# Nanobody substitutions against a BrnT family toxin

The target is a BrnT family toxin from Pseudomonadota.

Target sequence: MIVWNETKREKNLKDHGIDLAEVGCVFDAPMVTVEDEREKYGEQRLQSLGWFHDRVVFLVWTERNDSARVISCRYGDKHEARAYFEALSI

Starting nanobody, numbered sequentially: QLQLVESGGGLVQAGGSMRLSCAASRNFSATIVGWHRQAPGKQRELVAKIVGTVLLYADSVKGRFTISRDNTKNTVYLQMNSLKVEDTAVYYCAAEKGFTSYGYWGQGTQVTVSS

Folding the sequences together gives this model.
Amino acid sequence: MIVWNETKREKNLKDHGIDLAEVGCVFDAPMVTVEDEREKYGEQRLQSLGWFHDRVVFLVWTERNDSARVISCRYGDKHEARAYFEALSI
Amino acid sequence: QLQLVESGGGLVQAGGSMRLSCAASRNFSATIVGWHRQAPGKQRELVAKIVGTVLLYADSVKGRFTISRDNTKNTVYLQMNSLKVEDTAVYYCAAEKGFTSYGYWGQGTQVTVSS
């Protein structure tokens, strides 16, 4: 289950063309996740490369007990797409 | 700063089993954790890794080795079964800091498989 802030949803659609309400399916595919070291103010933020509608995306989110709060999502660049597939291979 | 410490290595007869442990100094959510090994005179090679929920193995160890993670203990394991002399190596635990390379490494633990 995902949750979001409506102001962030509107901004993400304007800036990136992705509706945060629709990104729940990213969690149903393999994700490559690291901690966002720039966000150290008490709430852990995660950065993930994932799969969204035949494209690699870069997702910023935070873990909740029974949900994920999605903060932003954009399509990955060429290097991020390569990193996603390379991480999933030996 | 994440510190990784391997343990569980030692001497084992061919055909035997051994479990390696990699203890982390804090809770780590890193998606990519893995085991590498370096045999005498060879380059270090990836043995197994965890990417989120996906487990990946080198062909040379498939069916014999199992990687797992226990987040309640901040520990990653490598269960090694049906050991062969060619599995003799120093085994290293590694965790990725970013998307493109491992950033944290343990100091290694020796595994020696005798015939």

All structures and binding changes described here are computational predictions, not experimental observations.

## Lysine 97 to arginine

Changing lysine 97 to arginine in the binder's CDR3 leaves computed binding about level. Lys97 only grazes target Val34 and Glu37, and arginine, with the same charge, grazes just Glu37. Binder Arg26 gains a salt bridge to target Glu37 and binder Val51 meets target Val32, without net benefit. The starting sequence remains the working design.

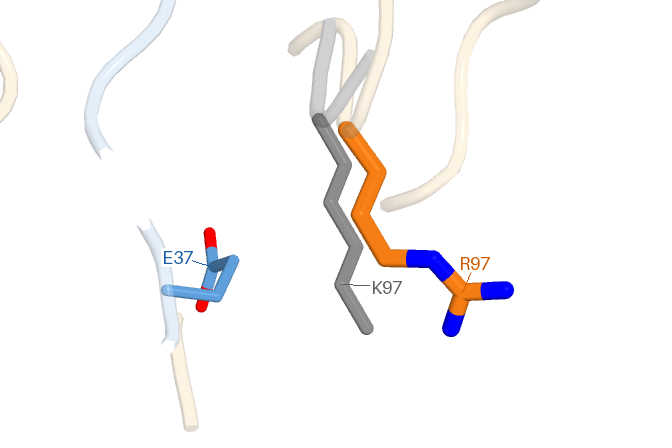
Lysine 97 to arginine beside target Glu37, with the old side chain gray, the new one orange and target residues blue. Only one of the repeated predictions is pictured each time, with dashes for its possible hydrogen bonds; the text follows the consensus of the predictions, so the two can differ.

## Phenylalanine 99 to threonine

The CDR3 substitution phenylalanine 99 to threonine is predicted to be severely damaging. Phe99 lies against a largely hydrophobic patch of target Val32, Val34, Gln47, Ser48, Leu49 and Phe58. With threonine the binder cannot be placed reliably, probably because a small polar side chain leaves that patch uncovered.

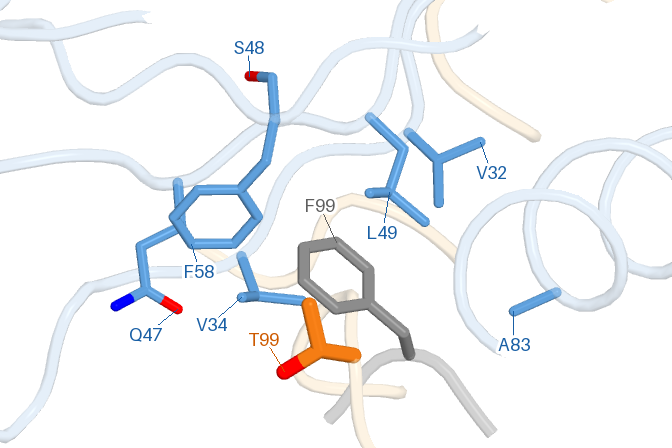
Phenylalanine 99 to threonine, overlaid on the earlier pose, near target Val32, Val34, Leu49 and Phe58.

## Phenylalanine 99 to tryptophan

Phenylalanine 99 to tryptophan is predicted to be tolerated, with no clear gain. The indole keeps the phenyl ring's contacts and also reaches target Thr33, suggesting that the patch has room for a larger aromatic group but does not reward it. Phe99 stays.

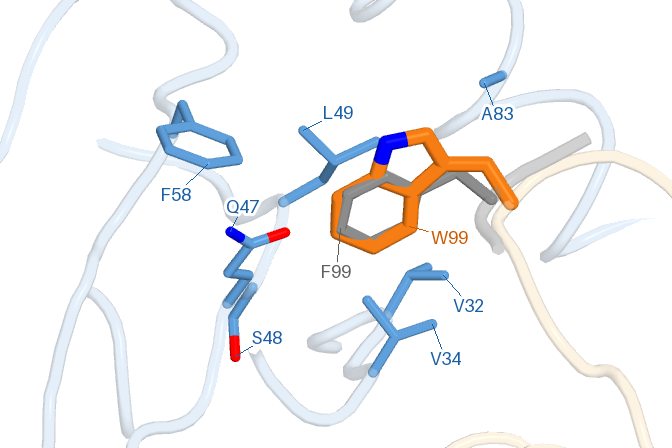
Phenylalanine 99 to tryptophan among target Val32, Val34, Gln47, Leu49 and Phe58.

## Phenylalanine 99 to leucine

With phenylalanine 99 changed to leucine, the design underperforms in silico and is set aside. Its position on the target is uncertain, so no new contacts can be assigned. Hydrophobicity alone appears not to replace a broad aromatic face.

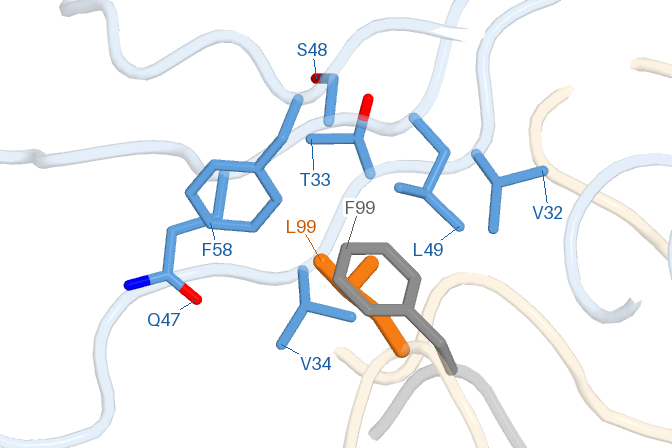
Phenylalanine 99 to leucine with target Val32, Thr33, Val34, Leu49 and Phe58.

## Alanine 30 to histidine

Changing alanine 30 to histidine in CDR1 sends computed binding sharply up. Ala30 scarcely reaches target Thr33, whereas histidine rests against target Thr33, Glu35 and Leu46, hydrogen-bonds to Glu63 and makes a backbone hydrogen bond with Glu35. A ring that can also donate a hydrogen bond plausibly suits this partly acidic, partly nonpolar surface.

Binder Arg26 and Tyr104 also gain a salt bridge and a hydrogen bond, respectively, with target Glu37, while binder Val51 replaces Ile32 against target Val32. This becomes the working design.

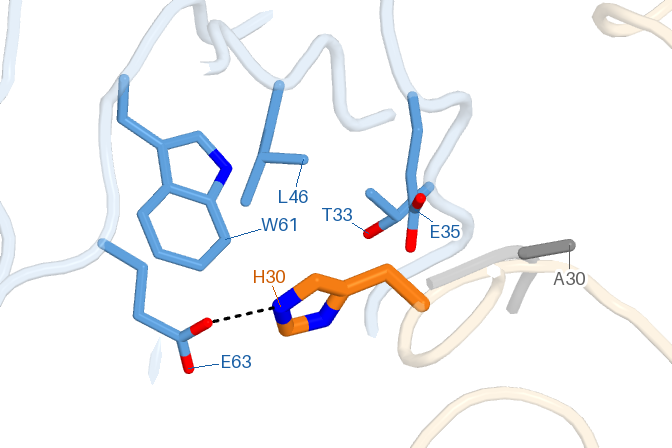
Alanine 30 to histidine beside target Thr33, Glu35, Leu46, Trp61 and Glu63.

## Isoleucine 32 to proline

Isoleucine 32 to proline, also in CDR1, is predicted to stabilize the complex and is carried forward. Direct contact is marginal in both cases: isoleucine skims target Val32 and Ala87, and proline skims Val32 and Thr33. However, neighboring binder Thr31 gains backbone and side-chain hydrogen bonds with target Glu35, although binder Lys49 loses its bond to the target Ser89 backbone. Proline may help by holding the loop in a suitable shape.

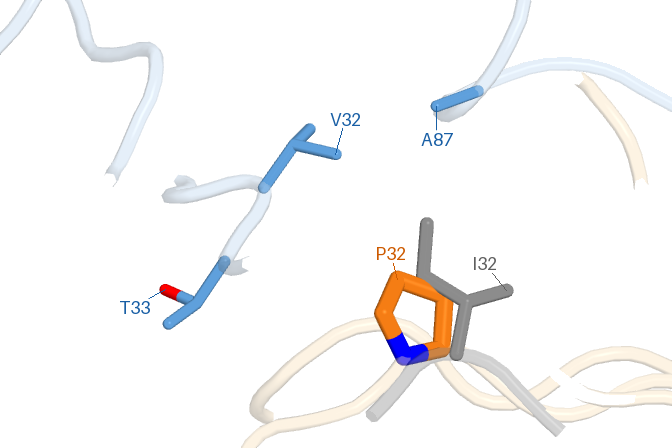
Isoleucine 32 to proline near target Val32, Thr33 and Ala87.

## Histidine 30 to serine

When histidine 30 changes to serine, computed binding goes down steeply. In the working design, His30 engages target Thr33, Glu35, Leu46, Trp61 and Glu63; serine retains only Thr33. Binder Ser29 and Thr31 also lose their hydrogen bonds with target Glu35. Like alanine, serine seems too short to span this site, and His30 is kept.

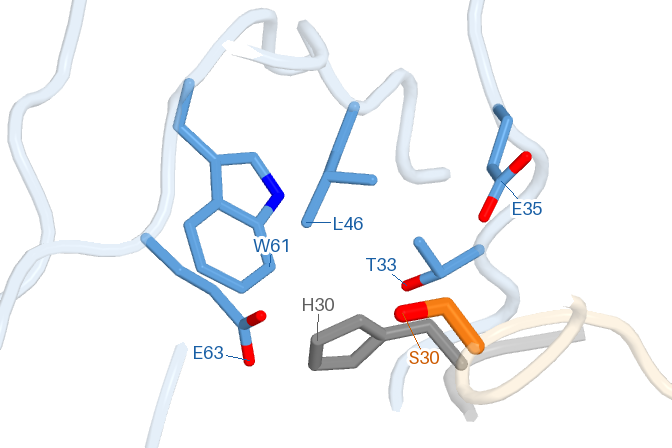
Histidine 30 to serine with target Thr33, Glu35, Leu46, Trp61 and Glu63.

## Phenylalanine 99 to leucine, with His30 and Pro32

On the updated working design, phenylalanine 99 to leucine is again predicted to destabilize the complex. Of the patch covered by the ring, leucine holds only target Leu49, and binder Ser29 and His30 lose contacts with target Glu35. The revised CDR1 apparently cannot compensate for the missing ring, so Phe99 remains.

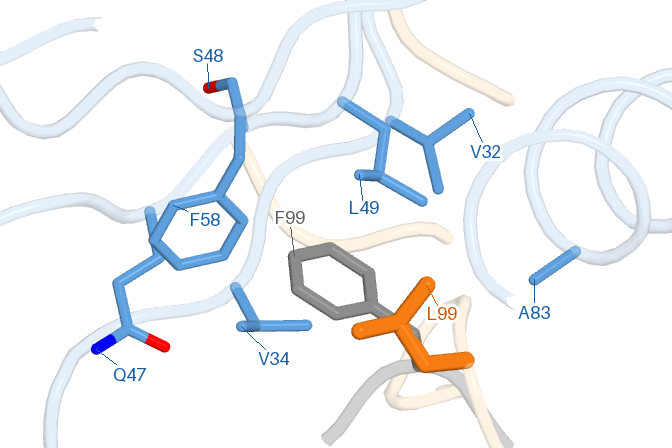
Phenylalanine 99 to leucine near target Val32, Val34, Leu49, Phe58 and Ala83.

## Phenylalanine 28 to glutamate and lysine 49 to histidine

Together, phenylalanine 28 to glutamate in CDR1 and lysine 49 to histidine in CDR2 are predicted to be highly damaging, and neither is kept. Phe28 only brushes target Glu35, while Lys49 lies against target Ala87 and hydrogen-bonds to its backbone. The new design has no dependable bound arrangement. Glutamate might repel target Glu35, and histidine may lack lysine's reach, but their effects cannot be separated.

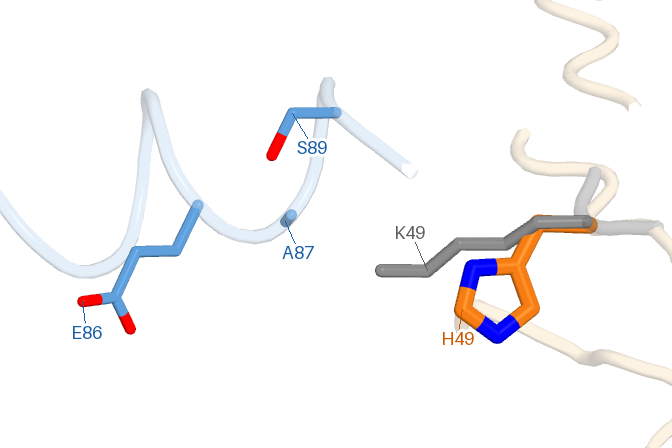
Lysine 49 to histidine, overlaid on the earlier pose, beside target Glu86, Ala87 and Ser89.

## Threonine 31 to leucine and glutamate 96 to leucine

A design combining threonine 31 to leucine in CDR1 with glutamate 96 to leucine in CDR3 outperforms the working design in silico and replaces it. Leu31 trades threonine's hydrogen bonds with target Glu35 for packing against target Val34 and Glu35. Binder position 96 stays peripheral, skimming target Val32 and Ala87 before, and Val32 and Val34 after.

Binder Arg26 gains a salt bridge to target Glu35 as Ser29 and His30 lose their contacts with it, and binder Lys49 adds hydrogen bonds to the target backbone at Glu86 and Ser89. Covering target Val34 and removing a charge near nonpolar residues could both help; neither substitution can be credited alone.

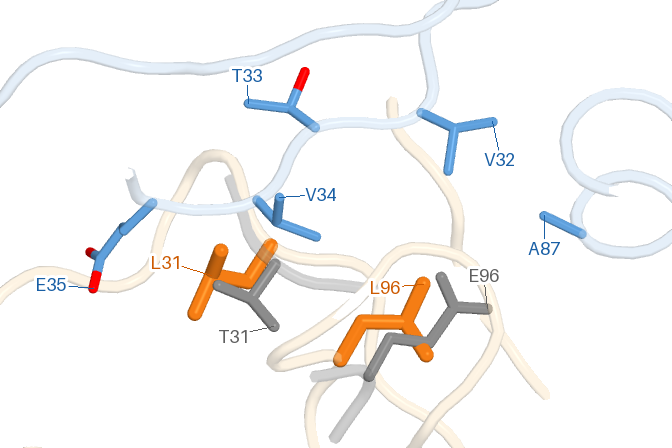
Threonine 31 to leucine and glutamate 96 to leucine near target Val32, Val34, Glu35 and Ala87.

## Arginine 26 to asparagine and valine 51 to phenylalanine

Pairing arginine 26 to asparagine in CDR1 with valine 51 to phenylalanine in CDR2 is predicted to destabilize the complex greatly. Asn26 loses the salt bridge to target Glu35 and finds no lasting partner. Phe51 keeps target Leu88 but exchanges Val32 for Met31 and Ala87. Binder Leu31 also loses packing with target Glu35, and binder Lys49 its bond to target Glu86. Lost charge, added bulk or both may be responsible, and the pair is dropped.

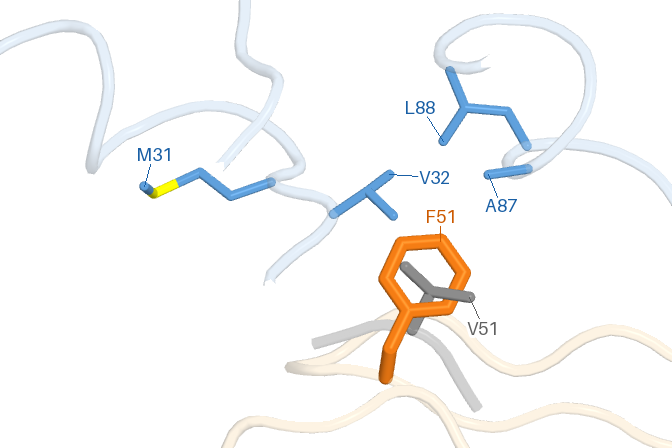
Valine 51 to phenylalanine among target Met31, Val32, Ala87 and Leu88.

## Glycine 98 to phenylalanine

Glycine 98 to phenylalanine in CDR3 leaves computed binding essentially unchanged and is not adopted. Despite its size, the ring only grazes target Val34, as glycine does. Binder Leu96 gains packing against that valine, perhaps offset by the packing that binder Lys97 and Thr100 lose with target Glu37 and Ala83, respectively.

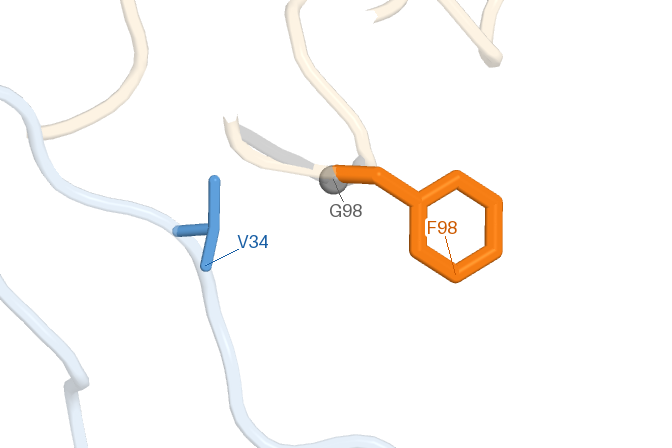
Glycine 98 to phenylalanine beside target Val34.

## Leucine 31 to methionine

Changing leucine 31 to methionine brings computed binding down. Methionine still meets target Glu35 but gives up Val34. Branched leucine seems to fit this spot better than a flexible, unbranched chain, and it is retained.

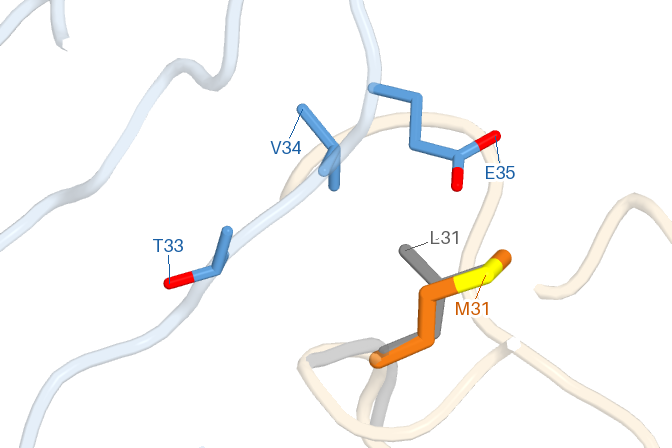
Leucine 31 to methionine near target Thr33, Val34 and Glu35.

## Proline 32 to glutamine

Proline 32 to glutamine is predicted to be damaging. Glutamine keeps the faint contacts with target Val32 and Thr33 and adds another with Ala87. Meanwhile, binder Val51 loses target Val32, and binder Lys97 its salt bridge to target Glu37. These indirect losses fit a loop-shaping role for Pro32, which stays.

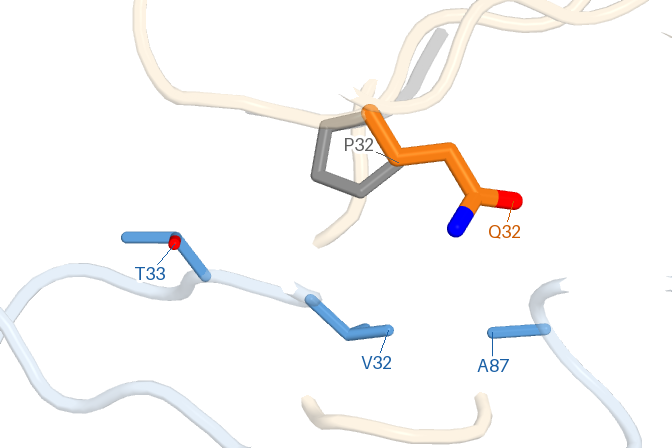
Proline 32 to glutamine with target Val32, Thr33 and Ala87.

## Leucine 56 to proline

In CDR2, leucine 56 to proline performs about the same in silico. Leucine lies along target Leu88, Ser89 and Ile90; proline gives up Leu88, while binder Lys49 gains packing with target Ser89. The changes may balance, and the working design keeps Leu56.

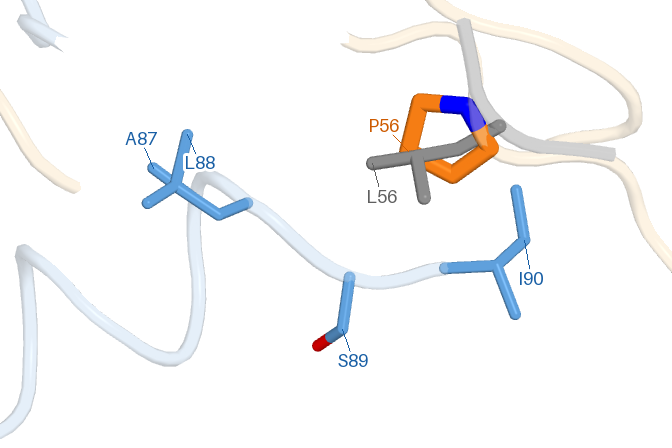
Leucine 56 to proline beside target Ala87, Leu88, Ser89 and Ile90.

## Proline 32 to glutamine and valine 54 to isoleucine

Combining proline 32 to glutamine with valine 54 to isoleucine in CDR2 gives a design that underperforms in silico and is not kept. Gln32 again makes only glancing contacts, and Ile54 holds target Pro30 but loses Leu88. Binder Lys49, Val51 and Lys97 lose interactions with target Glu86, Val32 and Glu37, respectively. Because Gln32 is already unfavorable alone, the effect of Ile54 is unresolved.

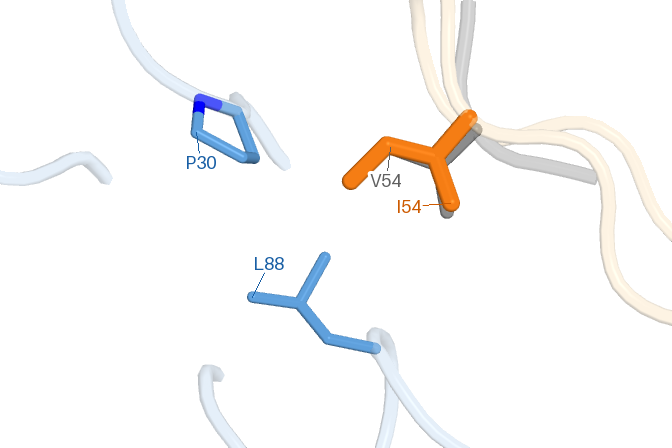
Valine 54 to isoleucine near target Pro30 and Leu88.

## Final design

The best design carries alanine 30 to histidine, threonine 31 to leucine, isoleucine 32 to proline and glutamate 96 to leucine. It far outperforms the starting nanobody in silico, and its interface is predicted with confidence.

Final sequence: QLQLVESGGGLVQAGGSMRLSCAASRNFSHLPVGWHRQAPGKQRELVAKIVGTVLLYADSVKGRFTISRDNTKNTVYLQMNSLKVEDTAVYYCAALKGFTSYGYWGQGTQVTVSS

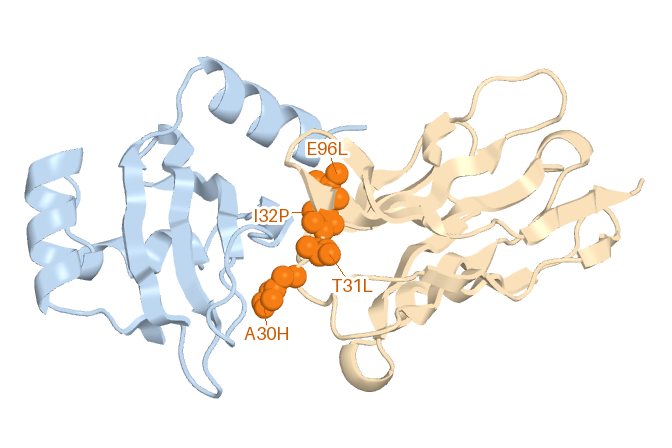
The final complex, with the target pale blue, the binder pale orange and side chains that differ from the start as orange spheres.

## What the predictions favor

The predictions favor two main anchors on the binder: an aromatic residue at position 99, either phenylalanine or tryptophan, for the patch around target Val32, Val34, Leu49 and Phe58; and histidine at 30, which combines packing with a hydrogen bond to target Glu63. Beside it, they favor leucine at 31 to cover target Val34 and proline at 32, probably for loop shape.

In the modelled complex, binder Arg26 and Lys97 supply positive charge for target Glu35 and Glu37. Binder Lys49 hydrogen-bonds to the backbone of the target's C-terminal segment, which nonpolar binder Leu46, Val51, Val54 and Leu56 also contact. Their individual contributions, like that of Leu96, are less certain.

The predictions argue against small or nonaromatic side chains at binder positions 30 and 99, methionine at 31 and glutamine at 32, as well as Glu28 combined with His49 and Asn26 combined with Phe51. Arginine at 97, phenylalanine at 98 and proline at 56 are tolerated but bring no predicted advantage.